# Reading the interface between a minibinder and the head-tail joining protein

The target is the head-tail joining protein: MFFATPKLPRALLHILTVSNRTFVRDPAAGGQSRPVDEPVTSFWGIVMPLSNLDLKRLPEGSYTYNSQKLYTDDPVEIKPGQVILDTYDGQKYTVSQELSHNSIHPMVRYIVEGVKK

The starting binder has 92 residues: SREEFDRKVAQIFDVMRELLVEKGASQEILDTVDAFERALDEGDEDGAFRYLVELLVQVYPNEVLALLYILGDPYLPDDYRAEAYRRMAEAR

Co-folded model of the target and the binder:
Amino acid sequence: MFFATPKLPRALLHILTVSNRTFVRDPAAGGQSRPVDEPVTSFWGIVMPLSNLDLKRLPEGSYTYNSQKLYTDDPVEIKPGQVILDTYDGQKYTVSQELSHNSIHPMVRYIVEGVKK
Amino acid sequence: SREEFDRKVAQIFDVMRELLVEKGASQEILDTVDAFERALDEGDEDGAFRYLVELLVQVYPNEVLALLYILGDPYLPDDYRAEAYRRMAEAR
């Protein structure tokens, strides 16, 4: 069996922006650090809540109650620590890990964590 | 939440059915999609896996295949994935 490259239907996808987050000091606020998100690129993706089976099968400590899975078929490079903005609803996520793949899952998947505004 | 997950899954199934109807899928395939959705709703893990494999052995547009992989991702850990691909190879 050979593997076709899946292509997600665009009707289900949102345009997502991946950014690098840095922290800058704000002298006016007593030198308190604040985040600055510098956009890298945009891509199409879908963020799915974890299923009950994901919760049973993912290693303990690999997820939280805020964890979701991000799927994409775009050739975007996403690294842990980057920030994802869903341009549809304004929700932000931090990328916690790429789900490692022993060669056979056809789409790149990531665990992301919702960020409170 | 469980309700958010259920709503998103239902939306994915609706889109998948629309694509399948557009491409002239048989009623047997559409019935299997319904059975797969029901198995997911009821938490029937063995049934869901069996229906998933039945669907994956057919030829689909890449969009339908992508949706099947999203819906089936929890059922395709690395060891299950090898078994699923073995079954698909035998069916073809």

The target's site combines nonpolar side chains around P6, L8, P9, L12 and M48, a polar patch including R57, K69, Y71 and R109, and a loop spanning S103 to M107. The binder meets it mainly through helices 1 and 4.

All structures and binding outcomes here come from computation, not experiment. Each design is made from, and compared with, the best one so far, called the baseline.

## Design 1: Y69L

Problem: Binder Y69, in helix 4, rests against target P106. Does Y69L make this a better binder?

Solution: No, it is predicted to make a far worse one, with no reliable bound structure. Leucine probably cannot replace the broad ring that tyrosine lays against proline. The baseline stays.

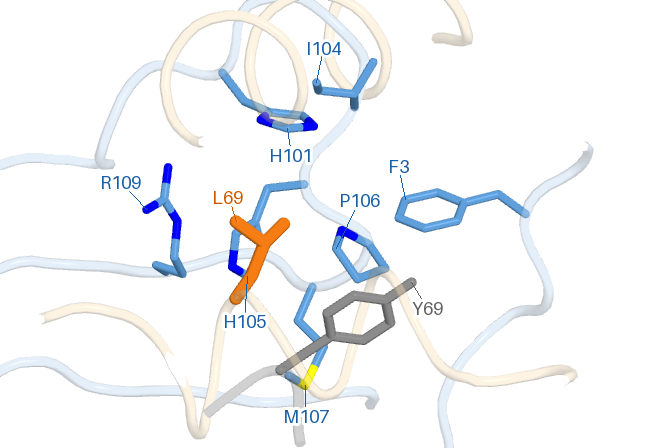
Y69L overlaid on the baseline pose near target P106 and M107, with the old side chain gray, the new one orange and target residues blue. Each close-up shows one of several predicted models, with close polar atoms joined by dashes; some don't hold up in repeat predictions, and the text doesn't count them.

## Design 2: A66D

Problem: Binder A66, in helix 4, sits against target P6 and L8. Does A66D favour binding or disfavour it?

Solution: It strongly disfavours predicted binding, and the binder's placement becomes uncertain. Burying a larger, charged group among nonpolar neighbours is the likely cost. A66 stays.

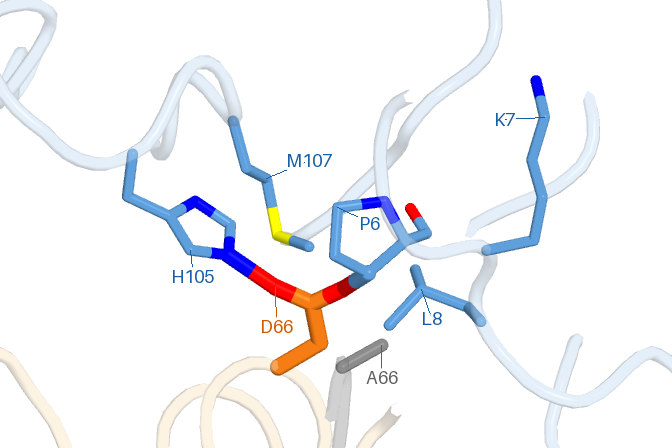
A66D beside target P6, K7 and L8.

## Design 3: L19V and L65Y

Problem: Binder L19, in helix 1, grazes target P9, while binder L65, in helix 4, just reaches target A4. In your view, do L19V and L65Y help the binder stick?

Solution: No, modelled binding is much worse, and no convincing complex emerges. Tyrosine may crowd the interface, or valine may weaken helix 1, but their effects cannot be separated. Both are dropped.

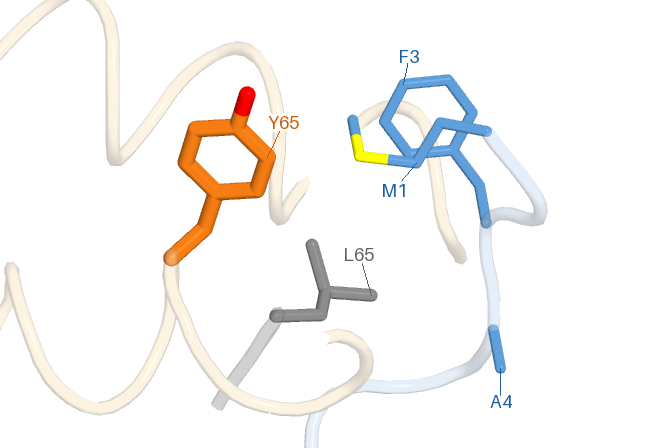
L65Y near target M1, F3 and A4.

## Design 4: L67F and R92K

Problem: Binder L67, in helix 4, touches target P9 and L12; the binder's terminal R92 has no lasting partner. How do L67F and R92K change affinity?

Solution: They are predicted to lower it, leaving the new contacts uncertain. A ring too bulky for leucine's space is a plausible cause, although R92K cannot be excluded. Neither is kept.

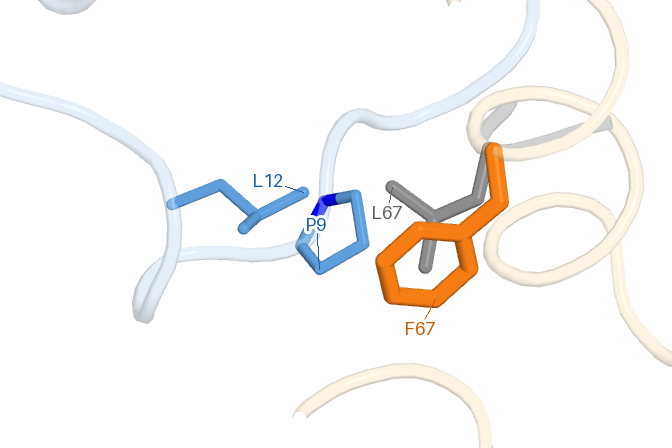
L67F beside target P9 and L12.

## Design 5: N62Q

Problem: Binder N62, in helix 4, hydrogen-bonds to the backbone of target T5. Does N62Q make a better binder?

Solution: Yes, the prediction says it does. Q62 keeps that bond, lies along target T5, P6 and K7, and adds a backbone-to-backbone hydrogen bond with K7. The extra methylene seems to let the chains settle together. N62Q joins the baseline.

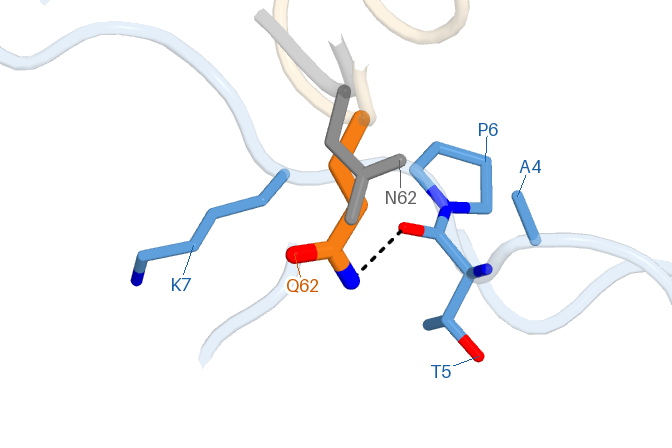
N62Q alongside target T5, P6 and K7.

## Design 6: R86V

Problem: Binder R86, in helix 5, makes no persistent target contact. Does R86V favour binding or disfavour it?

Solution: It favours computed binding and is carried forward. Valine also lacks a steady partner. Elsewhere, binder I70 gains target M48 while binder I12 loses target L12, but such shifts do not clearly explain the improvement.

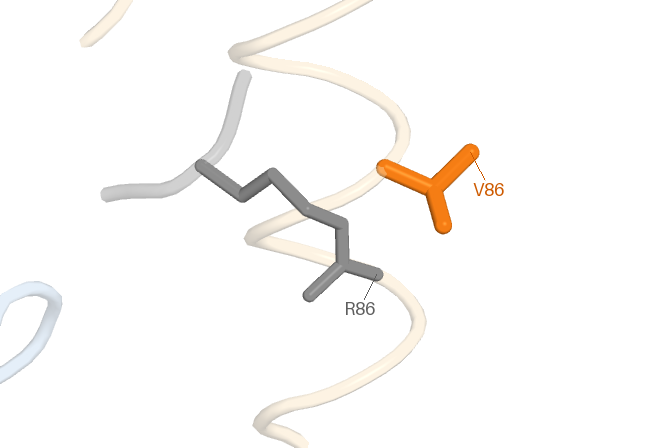
R86V, with the old binder overlaid on the new pose and no target residue near enough to draw.

## Design 7: K8E and D73K

Problem: Binder K8, in helix 1, touches target M48 and hydrogen-bonds to the V47 backbone. Binder D73, in helix 4, forms salt bridges with target K69 and R109 and a hydrogen bond with Y71. Would you expect K8E and D73K to tighten binding?

Solution: No, predicted binding is far worse, without a dependable pose. Lysine facing two positive target residues suggests repulsion, though either charge reversal could contribute. Both are discarded.

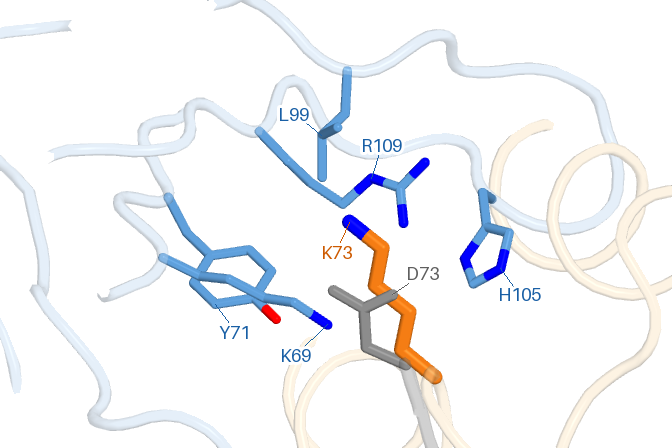
D73K overlaid on the baseline pose near target K69, Y71 and R109.

## Design 8: F5I

Problem: Binder F5, in helix 1, covers target M48, P49, L50 and S51. How does F5I change affinity?

Solution: Predicted affinity falls sharply. Of those target residues, isoleucine reaches only P49, and binder E4 loses its own contact there. A flat ring apparently spans this stretch better than a compact, branched side chain. F5 stays.

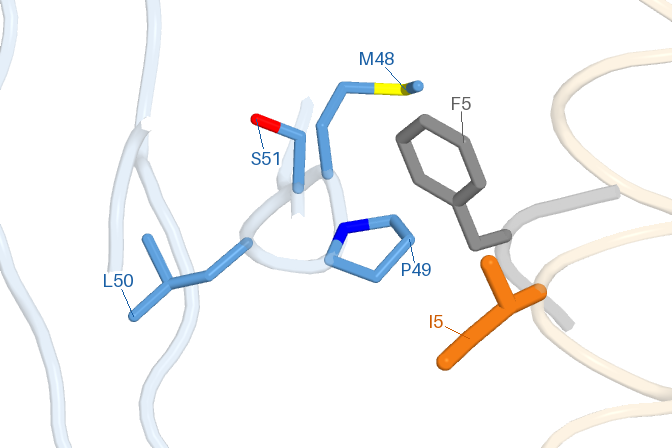
F5I against target M48, P49, L50 and S51.

## Design 9: E63I and L76V

Problem: Binder E63, in helix 4, contacts target P9, and binder loop residue L76 brushes target I104 and H105. Do E63I and L76V make a better binder?

Solution: No, a far worse one is predicted. I63 still meets target P9, while V76 touches target H105 and hydrogen-bonds through its backbone to R57. However, binder Q62 loses its hold on target K7, which may outweigh those gains. Neither edit can be singled out, and neither is kept.

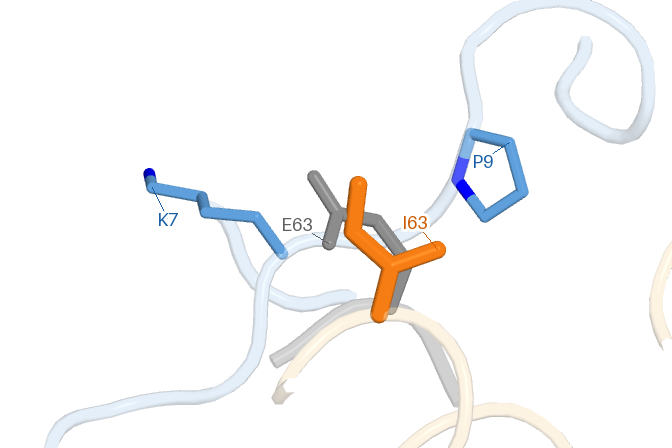
E63I near target K7 and P9.

## Design 10: E45R and P77I

Problem: Binder E45, in helix 3, forms a salt bridge with target K56, and binder loop residue P77 leans on target R57. Do E45R and P77I favour binding or disfavour it?

Solution: Neither, it seems from the prediction. R45 touches target L53 but brings positive charge near K56, while I77 only skims target R57 and R109. Gains and losses may cancel, or the salt bridge may matter little. The baseline is unchanged.

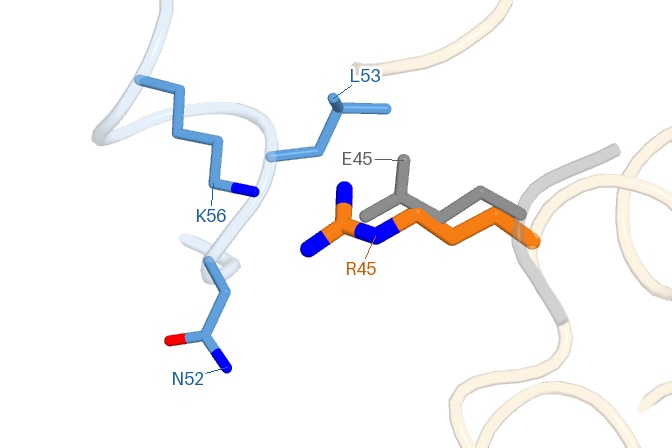
E45R near target N52, L53 and K56.

## Design 11: Q62N

Problem: Binder Q62 touches target A4 and hydrogen-bonds with the target backbone at T5 and K7. What is your view: does Q62N make the binder stick better?

Solution: No, computed binding becomes much worse, and the complex cannot be placed with confidence. As design 5 also suggests, the longer amide seems to fit this target loop better. Q62 stays.

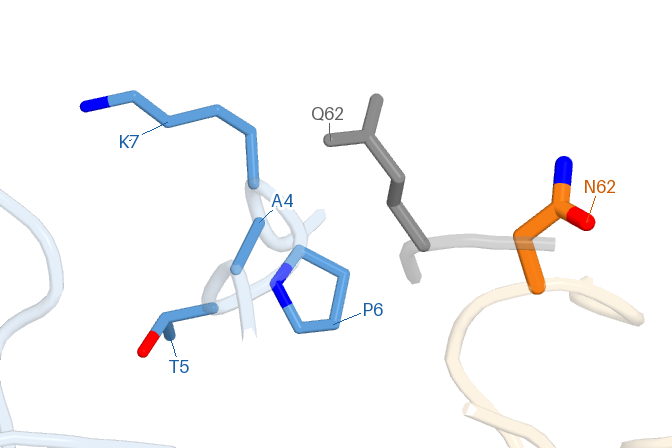
Q62N alongside target A4, T5, P6 and K7.

## Design 12: Q11E and P74D

Problem: Binder Q11, in helix 1, touches target L12. Binder P74, in helix 4, rests on target L53 and D54, and its backbone hydrogen-bonds to R57. How do Q11E and P74D change affinity?

Solution: They are predicted to raise it, and both enter the baseline. E11 retains target L12. D74 forms a salt bridge with target K69 and a backbone hydrogen bond to S51, despite lying near negatively charged D54. These polar links may explain the gain, but neither edit is tested alone.

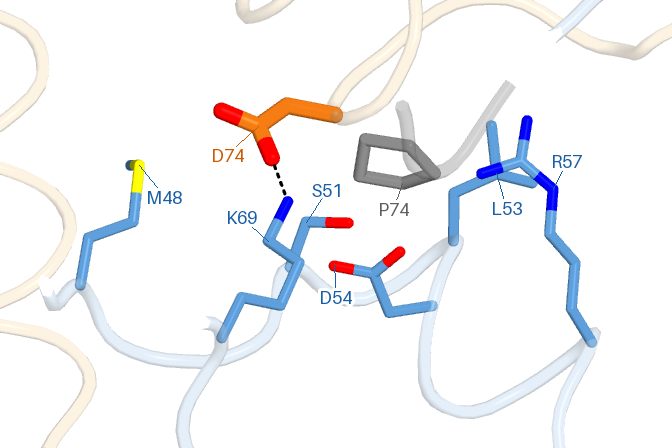
P74D among target S51, D54, R57 and K69.

## Design 13: D74N

Problem: Binder D74 pairs with target K69 and bonds to S51, close to the like charge of D54. Does D74N make a better binder?

Solution: No, predicted binding is about the same. N74 keeps the bond to target S51 and hydrogen-bonds to K69 and Y71. Relief from repulsion plausibly offsets the lost salt bridge. The baseline retains D74.

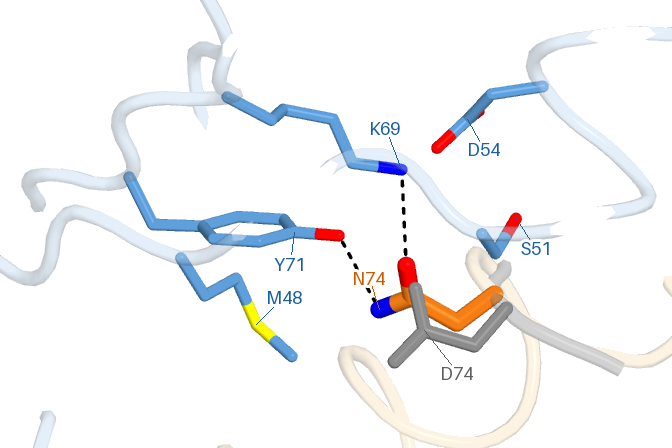
D74N near target S51, D54, K69 and Y71.

## Design 14: D74N and R81L

Problem: Binder D74 still engages target S51 and K69. Binder R81, in helix 5, hydrogen-bonds to target H105 and the I104 backbone, near positively charged R57. Do D74N and R81L together favour binding or disfavour it?

Solution: They favour modelled binding, and both are kept. N74 again bonds to target S51, K69 and Y71, while L81 settles against target I104. Since D74N alone changes little, R81L probably supplies the gain, at least alongside N74, by exchanging repulsion for nonpolar contact.

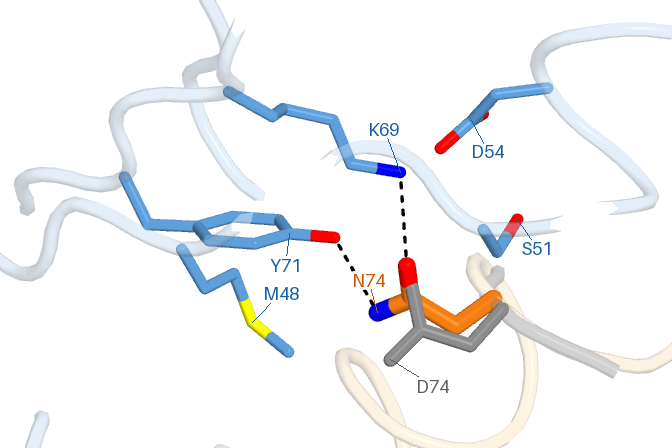
D74N, in the design with R81L, near target S51, K69 and Y71.

## Design 15: Y69L and D78Q

Problem: Binder Y69 now touches target P6, P106 and M107 and hydrogen-bonds to the A4 backbone. Binder D78, in helix 5, forms a salt bridge with target R57, touches I104 and bonds to H105. Would you expect Y69L and D78Q to improve the grip?

Solution: No, predicted binding worsens. L69 keeps only target P6 and M107, and Q78 scarcely reaches target R57. Losing the tyrosine and losing the charge may both matter. The baseline stays.

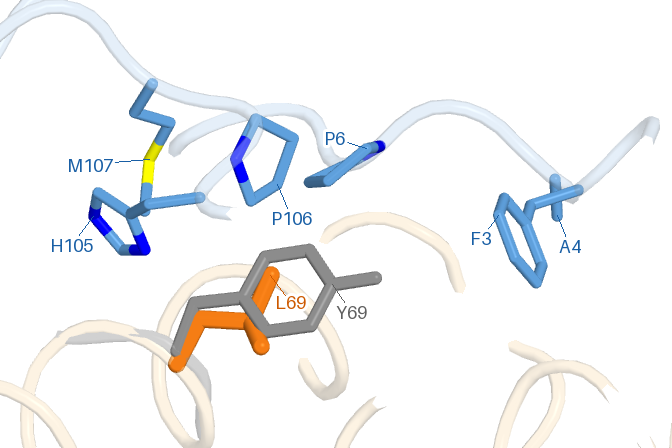
Y69L among target A4, P6, P106 and M107.

## Design 16: Y69P and N74D

Problem: Binder Y69 spans the target loops carrying P6 and P106, while binder N74 bonds to target S51, K69 and Y71. How do Y69P and N74D change affinity?

Solution: Computed affinity drops greatly, so neither is kept. P69 touches only target P106, D74 regains its salt bridge with target K69, and binder Q62 loses its hydrogen bonds to target T5 and K7. Aspartate and asparagine fare similarly in design 13, so proline is the likelier cause: it removes the aromatic ring and may distort helix 4.

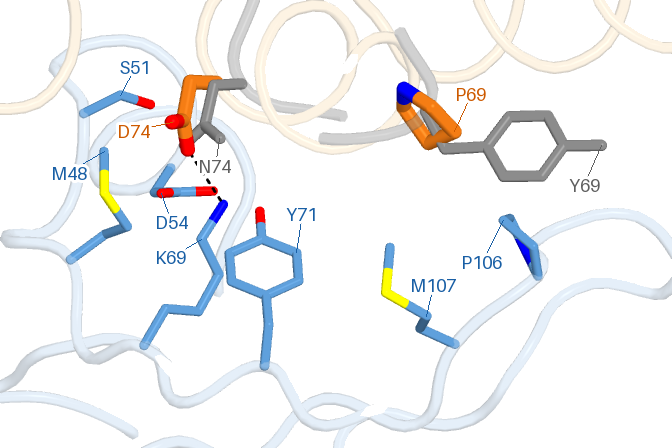
N74D and Y69P near target S51, K69, Y71 and P106.

## The best design

Design 14 is the best overall, with far better predicted binding than the start, from which it differs by Q11E, N62Q, P74N, R81L and R86V.

Its sequence is: SREEFDRKVAEIFDVMRELLVEKGASQEILDTVDAFERALDEGDEDGAFRYLVELLVQVYPQEVLALLYILGDNYLPDDYLAEAYVRMAEAR

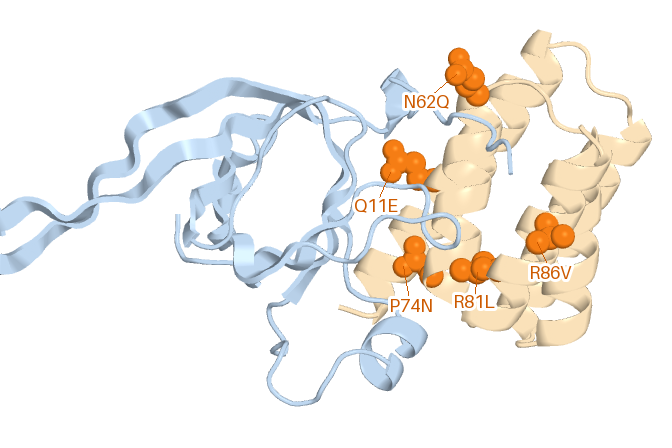
The whole final complex, with the target pale blue, the binder pale orange and side chains that differ from the start as orange spheres.

## What this target wants from a binder

The predictions favour aromatic rings at two binder positions: phenylalanine at 5, across target M48 to S51, and tyrosine at 69, between target P6 and P106. Along target T5 to L12, they prefer glutamine at binder position 62 for backbone hydrogen bonding, a small alanine at 66 and probably leucine at 67.

Facing the target's polar patch, the favoured designs keep acidic binder residues at 73 and 78, though these are only edited in pairs. Position 74 accepts aspartate or asparagine, and alongside N74, leucine at 81 appears to suit target I104 better than arginine. Binder V86 helps predicted binding for unclear reasons, while E11's own contribution is unresolved.

The predictions argue against replacing either ring with a smaller aliphatic side chain, shortening Q62 or burying an acid at 66. With less certainty about the individual edits, they also discourage extra bulk at 65 or 67, positive charge at 73 and proline at 69.